The target, a CARD domain-containing protein from Characoidei (possibly a single domain of it): MLYDNCIIFDCFHSGVEFVDRFRADLIERVVSVEPILDEMLQLIGVDKYSKVRQAKTSQEKMRELYIILDGGGQKLKEEFYRSLLKHEEFLLFKGEIKLI

The starting design, an 81-residue minibinder: DEEKFEIISGLFELYFLFIAGSGKPSKEEKKRAVRRLKKAIKKNEKLKKNEKKLDELVKDPKNAKKALKKLIKAVRKVFNQ

Backbone model:
């Protein structure tokens, strides 16, 4: 229908662009990967979910997730972006994710 | 809520362009992101007064972290009531 038109396209394009542009920064800084992953379970399936979940560090989880995102196209990246905005208020409010 | 999403998305973009991101964004990228967020906050009567804080980001990037924190707090107050 028309839901793919100007408004929706602009929203998806902005979120996908963000996810692509800040890949390295997000891999380094996102700590709460599991709540995002839980929301994405039905989109990526149990096998991919389990592989990301089993990684030992947040950075490794994010790297595995980006492999999935790169294979999943723009819709999957937009769903990741929406979940990221929902769960990562910490990135906005604390400002500095320490290296620990 | 599309209004909230637009505003939060704009804040994320600005935070990464001015503060958190490891890249070196151009002045034009920064100006475009500021314009997008200004347009989004103009729609909200309680937030439109914060447009001037966004202009200060472009003029004085050294204080961007402080200015963004204040804007984030204002946005949270509007949408968490």
């Amino acid at each position: 229908m028309l839901y793919d038109n100007c408004i929706i396209f602009d929203c998806f394009h902005s979120g996908v662009e963000f996810v692509d542009r800040f890949r390295a920064d997000l891999i380094e800084r996102v700590v709460s990967v599991e709540p995002i992953l839980d929301e994405m379970l039905q989109l990526i399936g149990v096998d991919k979910y389990s592989k990301v979940r089993q990684a030992k560090t947040s950075q490794e989880k994010m790297r595995e997730l980006y492999i999935i995102l790169d294979g999943g196209g723009q819709k999957l990246k937009e769903e990741f972006y929406r979940s990221l905005l929902k769960h990562e208020e910490f990135l906005l409010f604390k400002g500095e994710i320490k290296l620990i | 809520d599309e209004e909230k999403f637009e505003i939060i998305s704009g804040l994320f973009e600005l935070y990464f362009l001015f503060i958190a991101g490891s890249g070196k964004p151009s002045k034009e990228e920064k100006k475009r992101a500021v314009r997008r967020l200004k347009k989004a906050i103009k729609k909200n009567e309680k937030l439109k007064k914060n447009e001037k804080k966004l202009d200060e980001l472009v003029k004085d990037p050294k204080n961007a972290k402080k200015a963004l924190k204040k804007l984030i707090k204002a946005v949270r107050k509007v949408f968490n009531q």

The site was largely helical, with hydrophobic target residues F18, F22, Y81 and L85 alongside charged R21, D25 and R29. The binder met it mainly through helix 1 and the following loop. Nothing was measured in a laboratory: structures and outcomes alike were computed by a prediction model.

Round 1 tested A20Y+K65W+K69Y. The backbone of loop residue A20 hydrogen-bonded to target R29, while the helix 4 lysines had no stable contacts. The variant was predicted to bind more weakly. It could not be placed reliably on the target, leaving the cause unclear.

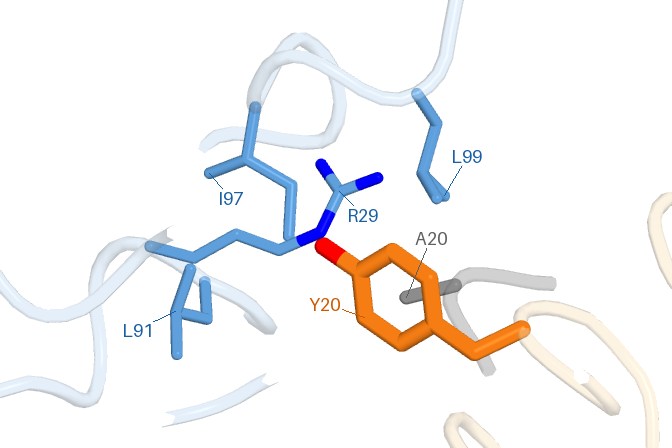
A20Y with target R29, L91, I97 and L99 (old side chain gray, new one orange, target residues blue). The close-ups each come from a single predicted structure, whose polar contacts are dashed; the text follows the consensus of the predictions, so the two can differ.

Round 2 introduced F16V+E29W+R76L. Binder F16, in helix 1, lay against target F18, F22, D25, L26 and R29; E29, in helix 2, formed a salt bridge with target R21; and R76, in helix 4, touched target F93. By the model, binding was far less likely. No dependable complex emerged, but lost packing and a lost charge pair were plausible causes.

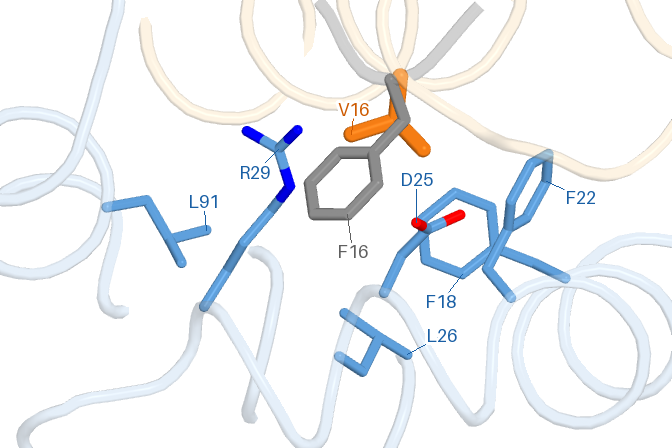
F16V with target F18, F22, D25, L26 and R29.

Round 3, L11F+F16V+R76W, altered the same contacts at positions 16 and 76, along with L11, which grazed target L92. Predicted binding was much weaker. The placement was uncertain, and the recurring F16V, though suspect, was not isolated.

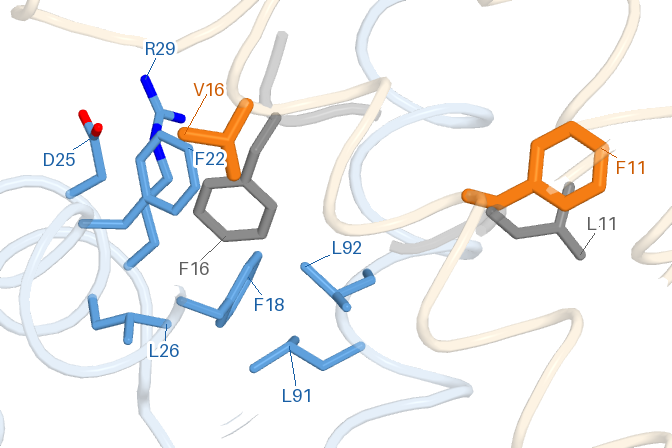
F16V and L11F with target F18, F22, R29 and L92.

In round 4, E2F+A20D+G21R replaced E2, which had no steady partner, A20, bonded to target R29, and G21, which brushed target F22 and D25. The model made this variant far less likely to bind. Its position was unresolved; the loop may have tolerated larger, charged residues poorly.

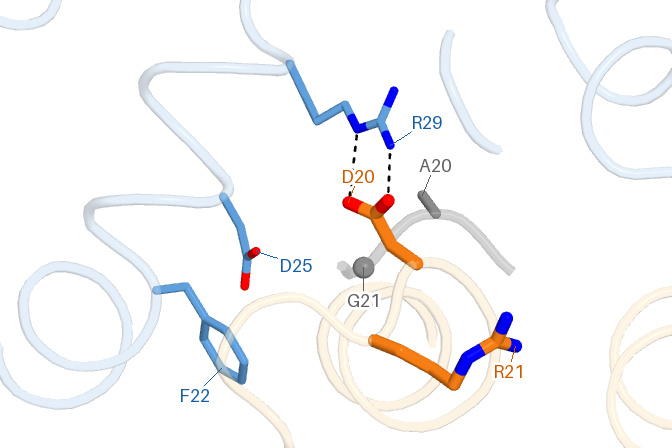
A20D and G21R with target F22, D25 and R29.

Round 5 combined E13D+A20M+K69F. Binder E13 lightly touched target F18, A20 held its bond to target R29, and K69 lacked a stable contact. Much weaker binding was predicted, with no reliable structure to explain it.

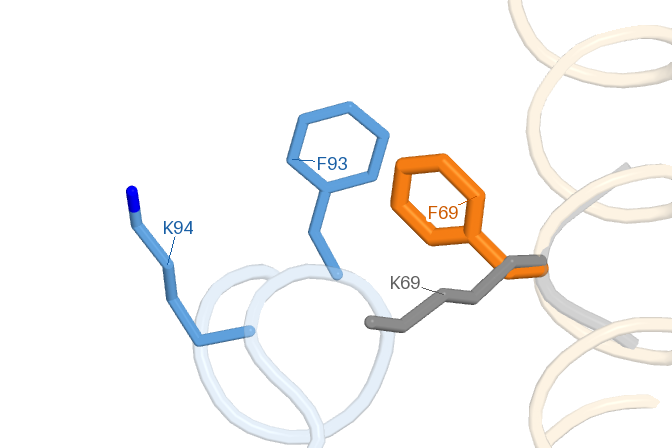
K69F, overlaid on the earlier design's pose, with target F93 and K94.

Round 6 tested S9N+F12M+R76M. In helix 1, S9 hydrogen-bonded to target Y81 and F12 rested on target F18, L85, E88 and L92; R76 met target F93. The variant was less likely to bind, by the model. Its contacts were uncertain, although losing the F12 ring may have cost hydrophobic packing.

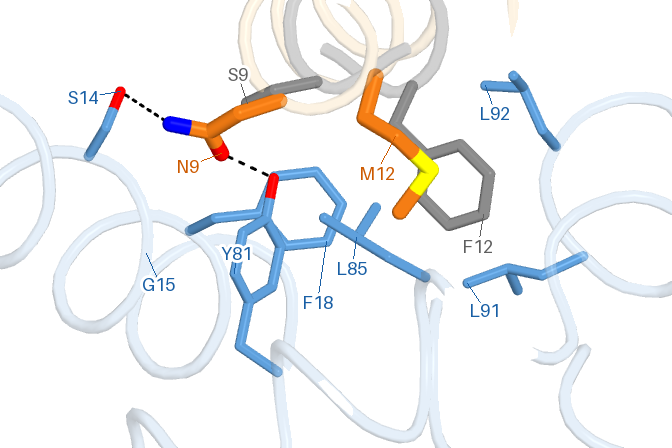
F12M and S9N with target F18, Y81, L85 and L92.

Round 7 applied I8R+F16M+R76H, still to the starting design. Binder I8 touched target L85, F16 covered the patch around target F18 and F22, and R76 touched target F93. The variant was predicted to bind much more tightly and became the best design so far. R8 and H76 kept their predecessors' partners, M16 lay against target F18, F22 and D25, and binder E13 now packed against target F18. Flexible methionine may have fitted the patch better than a rigid ring, but no single replacement could be credited.

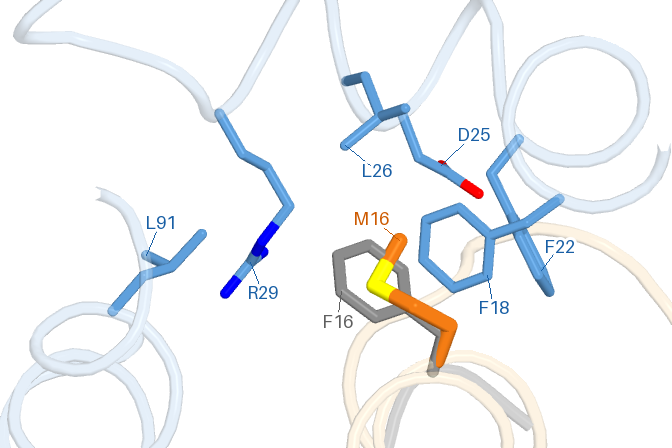
F16M with target F18, F22, D25, L26 and R29.

Round 8 added G21P+S22V+K69M to that design. Binder S22 hydrogen-bonded to target D25 through both backbone and side chain, while G21 and K69 grazed target D25 and E96, respectively. Binding became far less likely, by the model. No clear arrangement was found, but valine lacks serine's hydroxyl, and proline may have distorted the loop.

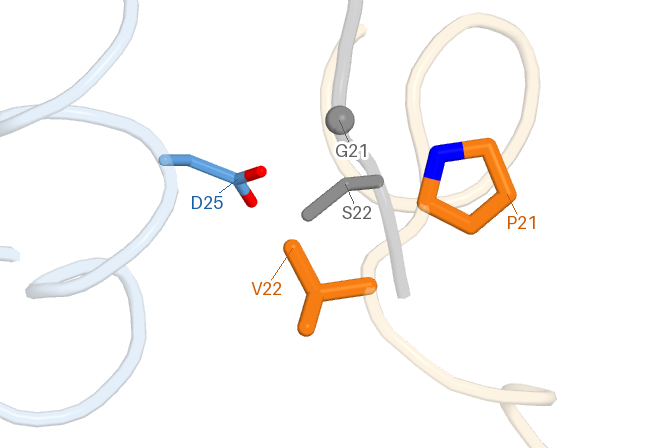
S22V and G21P with target D25.

Round 9 tested F5Y+I19T+G23V. Binder F5, early in helix 1, contacted target Y81, R82 and L85; I19 and G23 had no steady partners. Tighter binding was predicted, making this the best design so far. The binder shifted: Y5 retained only target L85, T19 hydrogen-bonded to target R29, and V23 packed against target R21 and F22. Binder Y15 and G21 gained hydrogen bonds to target E96 and D25, while the S9 bond to target Y81 and salt bridges to target D10 and E17 disappeared. A small hydroxyl beside arginine and a compact hydrophobic group beside phenylalanine may have helped outweigh those losses.

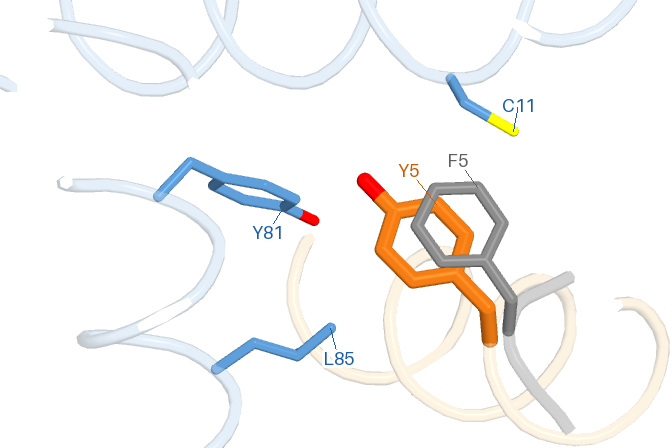
F5Y, with the old binder overlaid on the new pose, and target C11, Y81 and L85.

Round 10 made T19Y+G21A+K69H in the round 9 design. Binder T19 and the G21 backbone bonded to target R29 and D25, while K69 now bonded to the backbone of target E96 and lay against target I97. The variant was predicted to bind more weakly. In a shifted pose, Y19 and A21 only skimmed the target and H69 had no steady contact, so the missing hydrogen bonds probably contributed.

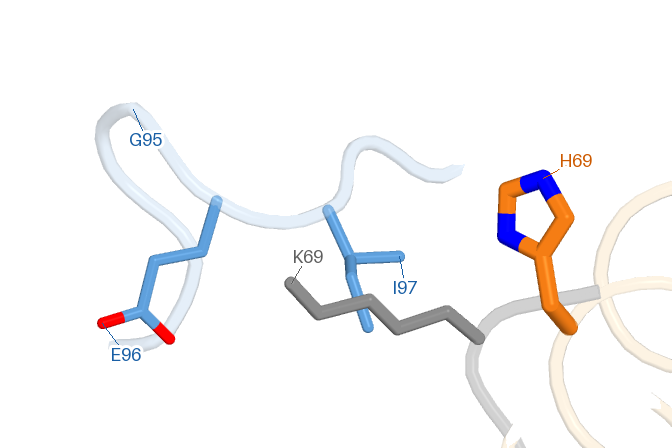
K69H with target G95, E96 and I97.

Round 11 introduced E13D+M16E+T19Y. Binder E13 touched target F18, M16 spanned target F18, F22, D25 and R29, and T19 bonded to target R29. By the model, the variant was much less likely to bind. It had no trustworthy pose, but glutamate would plausibly be unfavorable beside two aromatic rings and acidic target D25.

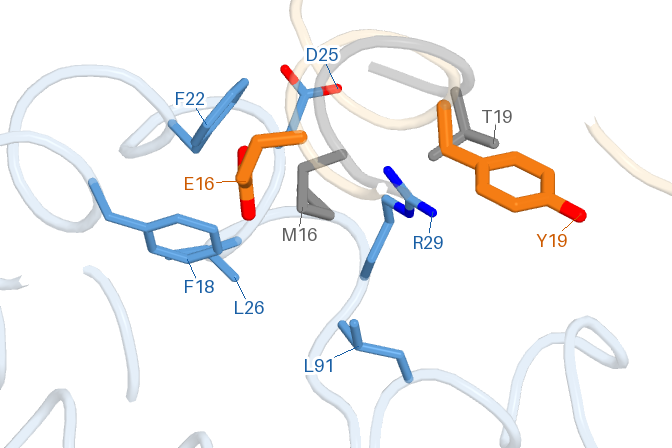
M16E and T19Y, overlaid on the earlier design's pose, with target F18, F22, D25 and R29.

In round 12, Y5P+M16G+V23A changed the residues resting on target L85, the target's F18/F22 patch, and target R21 and F22, respectively. Predicted binding weakened greatly. The contacts were unresolved; proline and glycine may have destabilized helix 1, and all three replacements offered less packing surface.

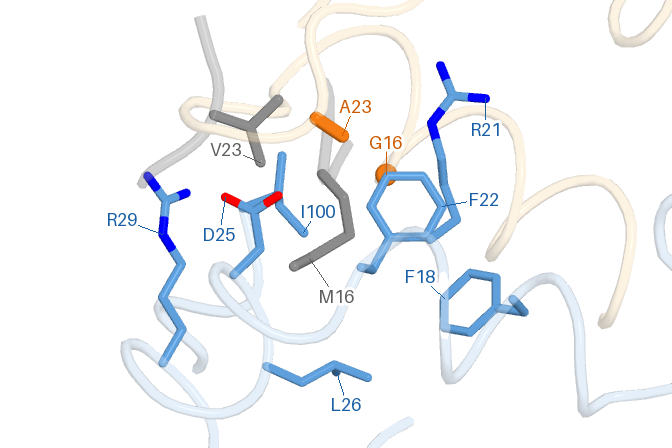
M16G and V23A with target F18, R21, F22, D25 and R29.

Round 13 tested Y5M+R8K+I72N. Binder Y5 and R8 touched target L85, R8 also formed a salt bridge with target E88, and I72 in helix 4 met target I97. The model rated binding less likely. M5 kept its contact and K8 the salt bridge, but N72 and Y15 left target I97, and the Y15 and K69 bonds to target E96 vanished. Polar asparagine may have loosened the hold on this target loop.

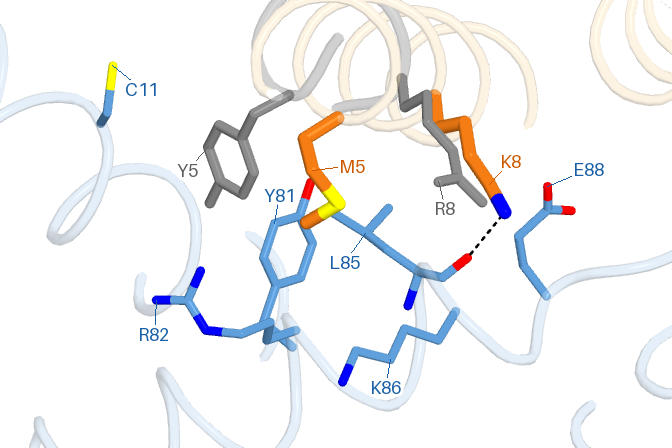
R8K and Y5M with target Y81, L85 and E88.

Round 14 combined S9L+Y15N+T19D, all in helix 1. Binder S9 lay against target Y81, Y15 engaged target E96 and I97, and T19 bonded to target R29. The variant was predicted to bind far more weakly. No reliable complex was obtained, though asparagine was probably too short to stand in for tyrosine.

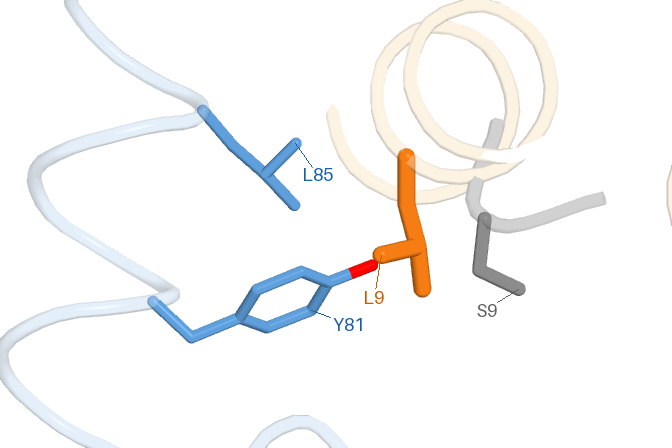
S9L with target Y81 and L85.

Round 15 introduced F12M+A64S+K69R. Binder F12 sat against target F18, L84 and L85, A64 had no stable partner, and K69 held target E96 and I97. Binding was less likely, by the model. M12 contacted target F18, L85, E88 and F93 but not L84, R69 kept the backbone bond, and S64 remained unengaged. With so much preserved, the contacts did not clearly explain the result.

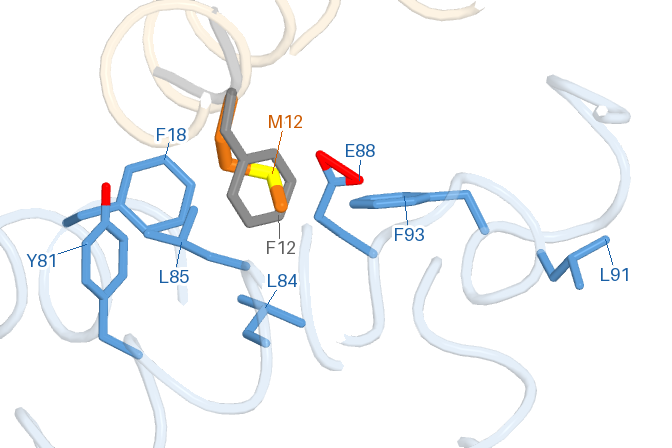
F12M with target F18, L84, L85, E88 and F93.

Round 16 tested E6Y+Y15H+M16V. Binder E6 had no steady contact, Y15 engaged target E96 and I97, and M16 spanned target F18, F22, D25 and R29. Much weaker binding was predicted. The binder moved, Y6 and H15 made only glancing contacts, V16 reached just target F18 and F22, and K69 lost its bond to target E96. The shorter side chains at 15 and 16 probably covered the site less well.

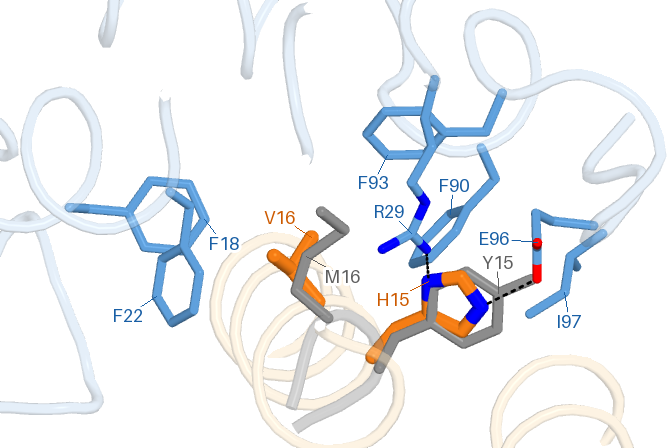
M16V and Y15H with target F18, F22, R29, E96 and I97.

The best design overall came from round 9. It carried F5Y+I8R+F16M+I19T+G23V+R76H, had a confidently modelled interface, and was predicted to bind much more tightly than the start.

Its sequence: DEEKYEIRSGLFELYMLFTAGSVKPSKEEKKRAVRRLKKAIKKNEKLKKNEKKLDELVKDPKNAKKALKKLIKAVHKVFNQ

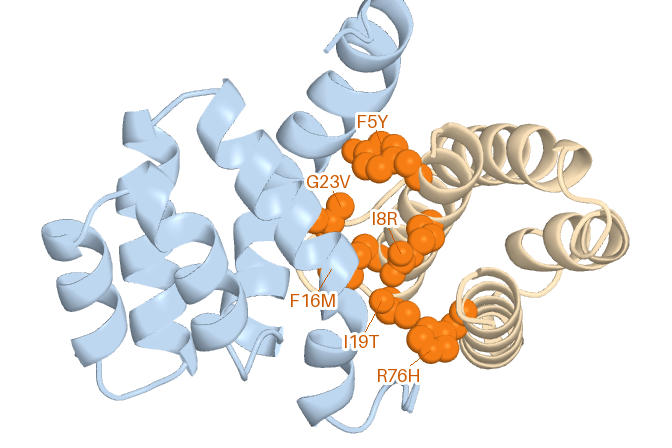
The final complex, with the target pale blue, the binder pale orange and side chains that differ from the start as orange spheres.

Because replacements always came in groups, the preferences at single positions remained inferences. The predictions favored a helix presenting aromatic F12 and flexible, hydrophobic M16 to the target surface formed by F18, F22, L84 and L85, flanked by Y5 on target L85 and a positive residue at 8 near target E88. They also favored a small hydroxyl at 19 for target R29, an A20–G21–S22 loop offering hydrogen bonds to target D25, and compact, hydrophobic V23 against target R21 and F22. Binder Y15, K69 and I72 supplied hydrogen bonds and nonpolar packing to the target loop at E96 and I97. The predictions disfavored designs with valine, glycine or glutamate at 16, methionine at 12, shorter residues at 15, tyrosine or aspartate at 19, larger residues at 20 to 22, or asparagine at 72.